User: The target is a TonB-dependent siderophore receptor from Pseudomonas.

Target sequence: MTPYAGVVYDLNDVHSVYASYTSIFKPQPYRNQAGKLLEPREGDNYELGLKSEYFGGRLNTAFALYEVKLDNDAVADGTVAGSDGLITAYRAEKTTTRGIDMEVSGKLAPGWNLAASYTHSRVKDNDGERVKTTIPMDMFKLWSTYQLPGELERLTVGGGVNWQSGMHFTATPWQVGNPVKIKQGDYATVGLMARYQFTRQWSATATVNNLFDKQYFSSFDDNFNSASYGEPRNFMLSSKLEF

Starting nanobody: QVQLQESGGGLVQAGGSLRLSCAASERISSLLQMGWFRQGPGKEREFAAAILWRLDVTYYADSVKGRFTISRDNDKNTVYLQMNSLKPDDTAVYYCAARKRGRELFPTKPSDMDYWGQGTQVTVSS

Backbone model:
Amino acid sequence: MTPYAGVVYDLNDVHSVYASYTSIFKPQPYRNQAGKLLEPREGDNYELGLKSEYFGGRLNTAFALYEVKLDNDAVADGTVAGSDGLITAYRAEKTTTRGIDMEVSGKLAPGWNLAASYTHSRVKDNDGERVKTTIPMDMFKLWSTYQLPGELERLTVGGGVNWQSGMHFTATPWQVGNPVKIKQGDYATVGLMARYQFTRQWSATATVNNLFDKQYFSSFDDNFNSASYGEPRNFMLSSKLEF
Amino acid sequence: QVQLQESGGGLVQAGGSLRLSCAASERISSLLQMGWFRQGPGKEREFAAAILWRLDVTYYADSVKGRFTISRDNDKNTVYLQMNSLKPDDTAVYYCAARKRGRELFPTKPSDMDYWGQGTQVTVSS
């Protein structure tokens, strides 16, 4: 059961402010150095935000500041025996997360769609040191499409960017005799699309993802000393028939 | 498809040194790991040394730590294994291996590797 309380106040027809509180309870799969599961994460989330609706709700923006205080949050602390050798062990810690979320979505004009978001999040332990370093502190996403005017109205073009700040963790795999810092700096990928409307019911869309063939890890899993690779440049052609 | 070509094997006396080379047919920066495995007489193929390409991290089997050093030359698409203080127990066919996809950061099992060279014999006499 997660208690919740919130207040919303409409400043005018466009802007609303809100403040909210949410309690947190979430079981977790992490083990300490003795091999025992940590107790569930418990805590409080405080949020203050501004929501805005423009053009009769066709374009929406949101801005939020938040602070999450957790007990029993898992923080890396040595190693413990796993199925194939040593894996990261964790300790329960009091952590504080402070962050910013920004979003915009909707239509800037007829035929012009936009979705963008920016998040900032920093997690600190009780000593003020940054933890959860496998989670990027900053992320930005942008996607926009534009239906061309006039004689090219059957053609919609678009593009976007996914960017994130760096990630790291320290591992001591038995295969390596010393602690090793595993690190990736910030990176960005770019996508493009084009859609052609052959008839009112039939369209085709061509998309390229990761246009510049950026090689990157999409995530680190310090619990298992593993990583997921981001997809290389790829192309997609799809067709849509509506009734 | 990655092709791997080993060279540098041979006969050496105990205490001696050899350097193995493995050339790859494509840019080694497109690979996750390259490394060396070895198979002694009547034994299974075992891990010796590897380099995690994108993070520039090297790692070694306990039996060769301090004696073997893996290194690379990106311009030549080649990895090297410098083997010092060789022992008769180091006698084996040495295989170059590479891995292009996967999630494990420090794989040490032969089944984790995607591409293999043909092997080069190293014999250490007593």

All structures and binding effects here are computed predictions, not measurements.

What happens to binding when the nanobody carries G102L, numbering each chain sequentially?

Reply: Binding probably deteriorates. Gly102 in CDR3 only grazes target Ala227 and Tyr229, and the leucine mutant has no reliable pose. There may be too little room for a large side chain. The starting design remains the incumbent, the best so far.

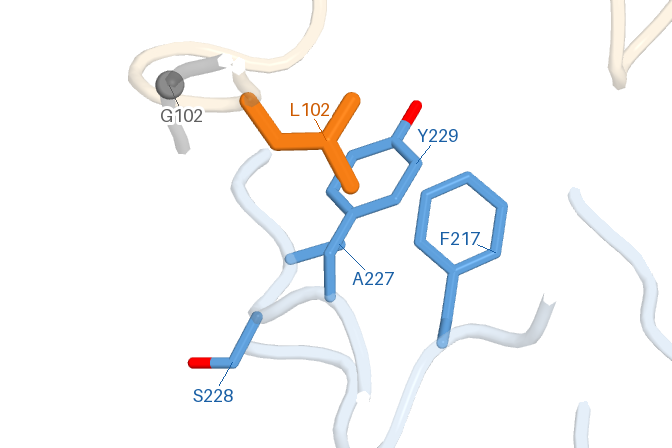
G102L overlaid on the earlier pose, with the old residue gray, the new one orange, and target Phe217, Ala227, Ser228 and Tyr229 blue. Each close-up shows one of several predicted models, with close polar atoms joined by dashes; the text counts only contacts that most of the models share.

User: Say we engineer in L55R and F106N together. Gain, loss, or no real change?

Reply: A predicted loss. Leu55 in CDR2 rests against target Ile182 and Phe217, while Phe106 in CDR3 meets target Pro173 and Ile182. The mutant cannot be placed confidently. Polar side chains plausibly suit this hydrophobic surface poorly, but neither substitution can be blamed alone.

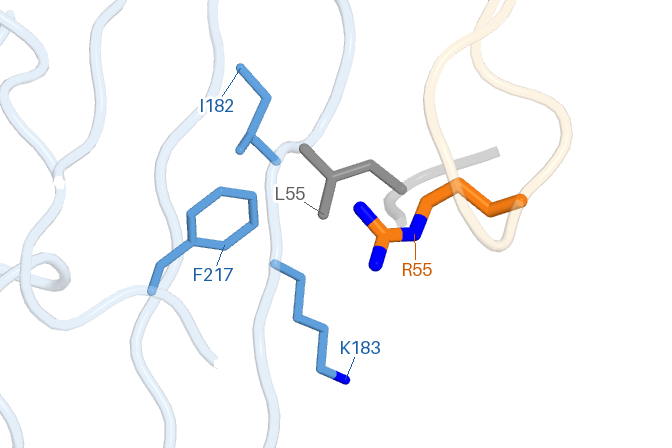
L55R overlaid on the earlier pose, beside target Ile182, Lys183 and Phe217.

User: Evaluate the effect of T58I on affinity.

Reply: No discernible effect is predicted, so the incumbent stays. Thr58 in CDR2 only brushes target Val176, suggesting little to lose, although the mutant's pose is too uncertain to show what isoleucine does.

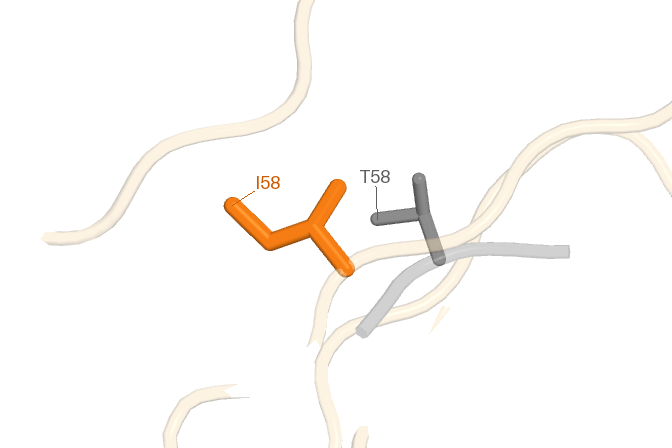
T58I, with no target residue close enough to draw.

User: What happens with Y59V?

Reply: Binding probably weakens. Tyr59 in CDR2 lies against Gln175 and Val176 in a target loop. Valine may be too short to reach them, though there is no dependable pose to confirm this.

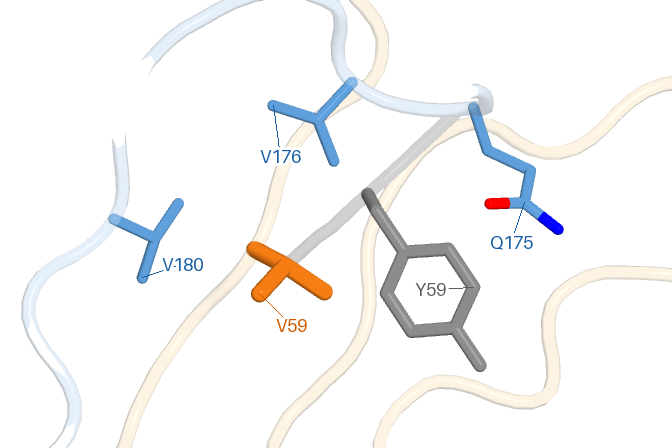
Y59V with target Gln175, Val176 and Val180.

User: Say we introduce G102Y. Gain, loss, or neither?

Reply: A loss is expected. Glycine's light contact with target Ala227 and Tyr229 gives way to an uncertain pose, as it does with leucine. Both results suggest that bulk fits poorly here.

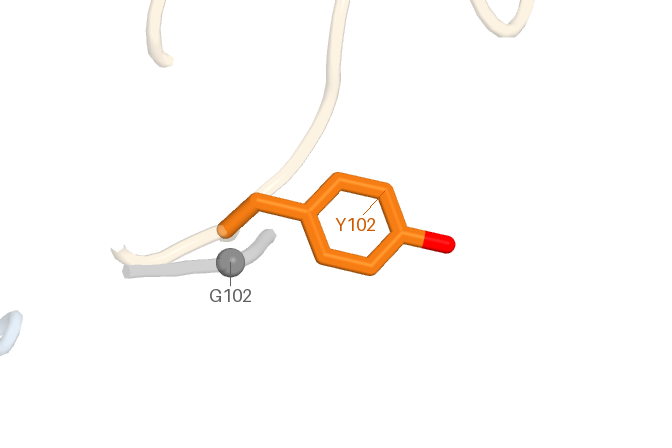
G102Y, with no target residue within drawing range.

User: How does R54K affect affinity?

Reply: Predicted affinity is about the same. Arg54 in CDR2 hydrogen-bonds to the backbone of target Gln215 and packs against that residue, Tyr216, Phe217 and Tyr229. Lysine, also long and positive, keeps only the packing with Gln215 and Phe217. Other contacts come and go, perhaps balancing out, and the incumbent keeps arginine.

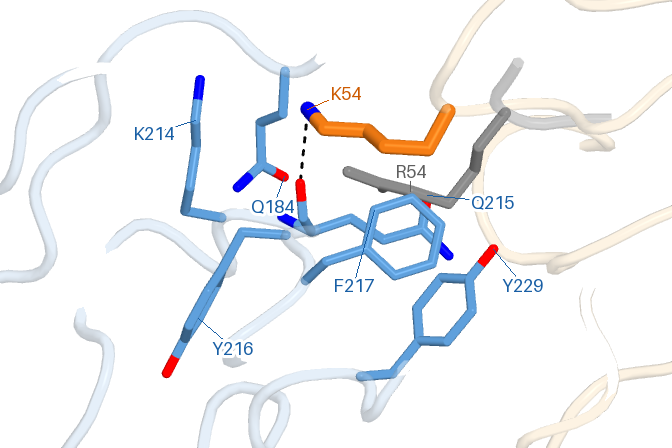
R54K with target residues including Gln215, Tyr216, Phe217 and Tyr229.

User: What happens when the binder carries R103L?

Reply: Binding probably stays level. Arg103 in CDR3 forms a backbone-to-backbone hydrogen bond with target Ala227 and also bonds to Ser228, whereas leucine only skims that strand. Binder Leu105 loses its hold on target Asn225, but new contacts, including a backbone hydrogen bond from binder Ser30 to target Gln215, may compensate. The substitution is not kept.

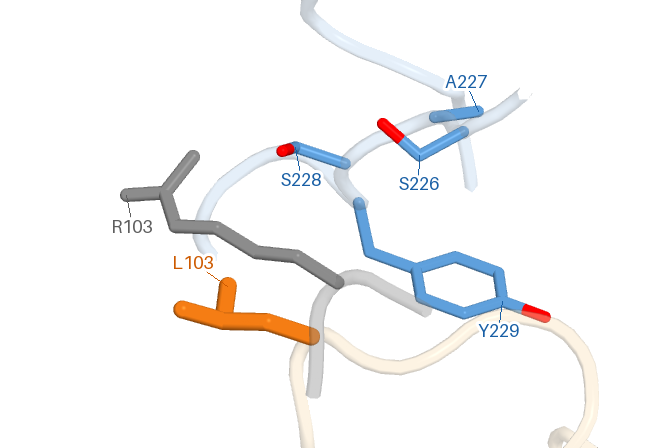
R103L with target Ser226, Ala227, Ser228 and Tyr229.

User: Is L105Y a gain, a loss, or no real change?

Reply: A predicted loss. Leu105 in CDR3 nestles among target Phe169, Asn225, Ser226 and Ala227, pairing its backbone with that of Asn225. No convincing pose emerges with tyrosine, whose larger, rigid ring may not fit there.

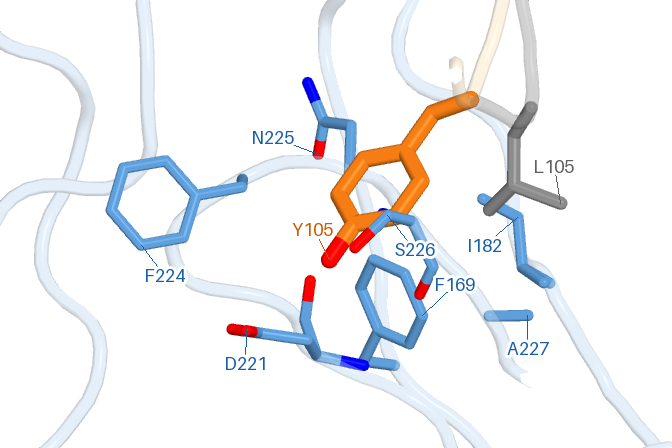
L105Y overlaid on the earlier pose, with target residues including Phe169, Asn225, Ser226 and Ala227.

User: Evaluate L55F together with P107G.

Reply: Predicted affinity increases greatly, and this mutant becomes the incumbent. Phe55 retains leucine's contacts with target Ile182 and Phe217 and adds Lys183 and Phe220, so the ring appears to cover the hydrophobic patch more fully. Target Tyr229 meanwhile trades binder Leu32 and Arg54 for Arg101.

Position 107 in CDR3 has no persistent target contact before or after, though glycine could let the loop settle differently. The credit belongs to the pair, and both carry forward.

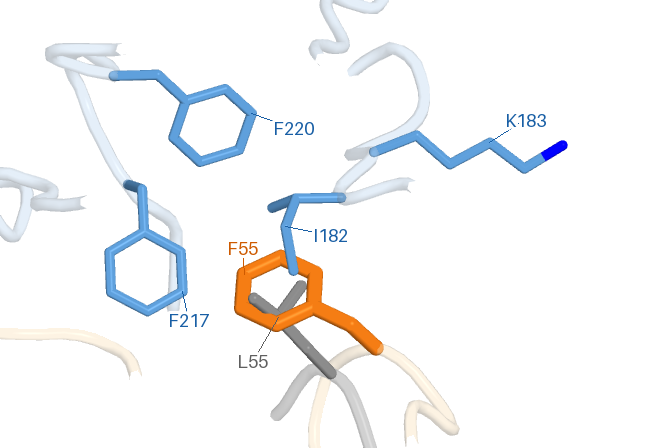
L55F with target Ile182, Lys183, Phe217 and Phe220.

User: What happens to binding with F55Y?

Reply: It probably deteriorates sharply, so Phe55 stays. Its ring sits against target Ile182, Lys183, Phe217 and Phe220, whereas the tyrosine mutant lacks a trustworthy pose. The only addition is a hydroxyl, which may clash or be buried without a hydrogen-bond partner.

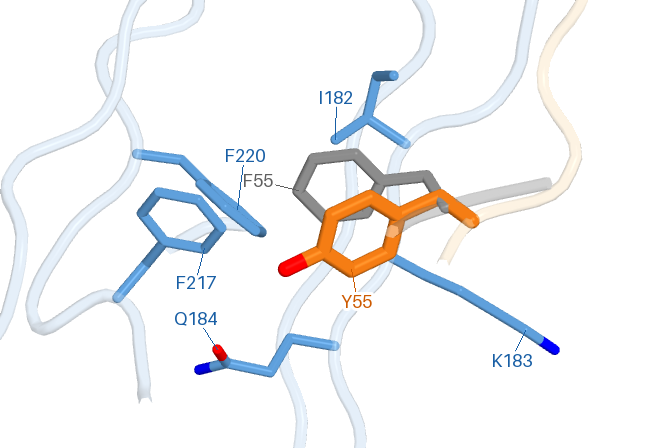
F55Y overlaid on the earlier pose, with target residues including Ile182, Phe217 and Phe220.

User: Say we make E104L. Gain, loss, or no real change?

Reply: No real change is expected, and the incumbent stands. Glu104 in CDR3 lightly touches target Asn225 and Ser226. Leucine does likewise and also grazes Phe224, so neither side chain seems to contribute much.

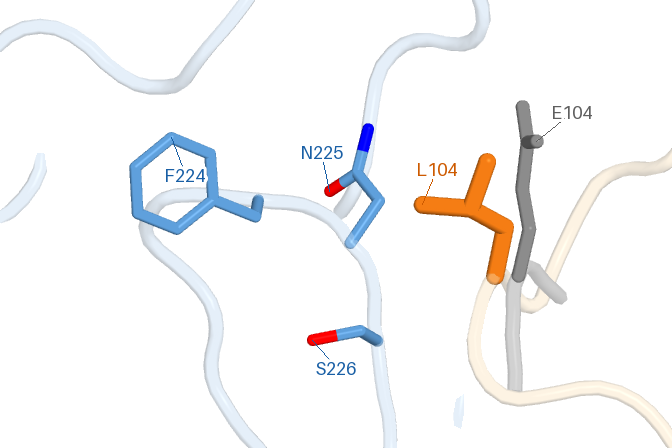
E104L with target Phe224, Asn225 and Ser226.

User: Evaluate the effect of R103G.

Reply: Modelled affinity increases, making this the incumbent. Glycine gives up the hydrogen bond to target Ser228 but keeps the backbone pairing with Ala227, which the leucine mutant lacks. Binder Ser30, Leu32 and Leu105 gain contacts with target Gln215, Phe217 and Ile182, respectively, while binder Arg101 stops packing against target Tyr229. Removing the side chain may let the surrounding loops seat better.

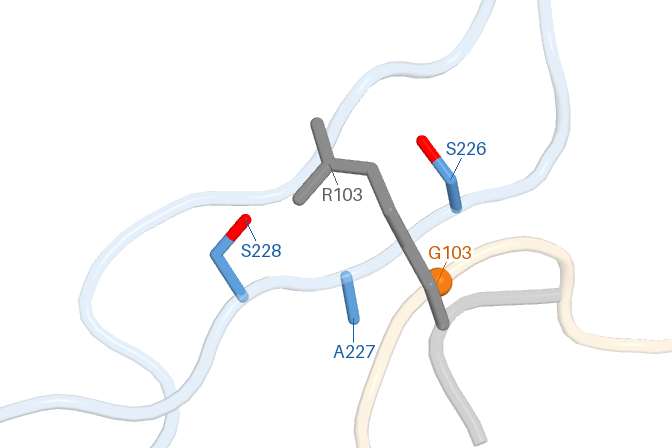
R103G with target Ser226, Ala227 and Ser228.

User: What happens when the binder carries T58L?

Reply: Binding probably stays level, and threonine is retained. Thr58 has no consistent target contact in the incumbent, and leucine only just reaches target Val176. Together with the isoleucine result, this suggests a peripheral position.

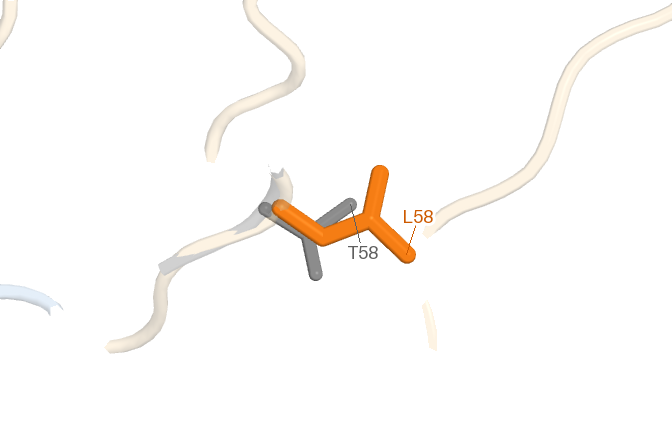
T58L, with no target residue near enough to show.

User: Say we engineer in G102S. Gain, loss, or no real change?

Reply: A predicted gain, and the mutant becomes the incumbent. Where glycine brushes target Ala227 and Tyr229, serine packs against Ser228. CDR1 also engages target Tyr229, through packing by Ser30 and Leu32 and a backbone hydrogen bond from Leu31. Binder Ser30, Phe55 and Tyr59 lose contacts with target Gln215, Lys183 and Val176, respectively. Serine seems small enough to add contact where leucine and tyrosine would crowd the strand.

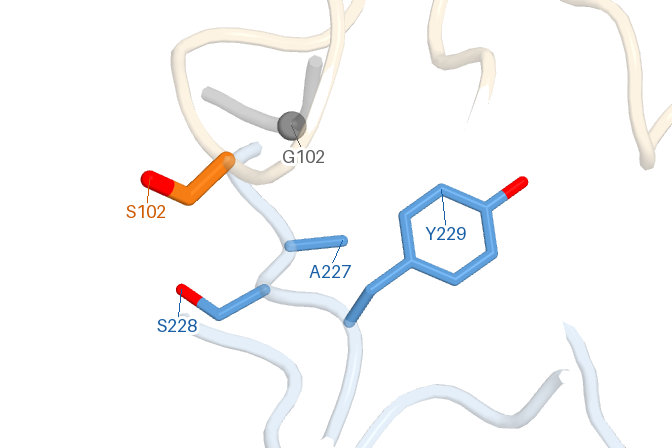
G102S with target Ala227, Ser228 and Tyr229.

User: Which design is best overall?

Reply: The one carrying L55F, G102S, R103G and P107G. It is predicted to bind far better than the start, with moderate confidence in the modelled interface.

Final sequence: QVQLQESGGGLVQAGGSLRLSCAASERISSLLQMGWFRQGPGKEREFAAAILWRFDVTYYADSVKGRFTISRDNDKNTVYLQMNSLKPDDTAVYYCAARKRSGELFGTKPSDMDYWGQGTQVTVSS

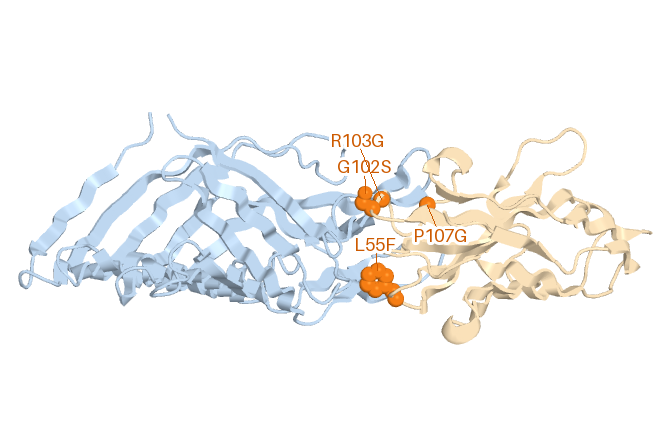
The final complex, with the target pale blue, the binder pale orange and the side chains that differ from the start as orange spheres.

User: What does this target want from a binder?

Reply: The predictions favor a CDR3 that runs backbone to backbone along the target's strand, with binder Arg101, Gly103 and Leu105 hydrogen-bonding to target Tyr229, Ala227 and Asn225, respectively. Small residues suit the middle of this stretch, serine at 102 and glycine at 103, and Arg101 adds a salt bridge to target Glu231.

They also favor closely fitted hydrophobic side chains. Binder Phe55, introduced alongside Gly107, covers target Ile182, Phe217 and Phe220. Binder Leu105 shares Ile182, while the aromatic Tyr59 and Phe106 hold the target loop around Gln175. Binder Leu32 and Arg54 lie against target Phe217 and Tyr229, and lysine appears tolerable at 54.

The models argue against bulk at binder position 102, tyrosine at 55 or 105, valine at 59, and the polar pair Arg55 and Asn106. The hydrophobic substitutions tried at 58 and 104 offer no predicted benefit.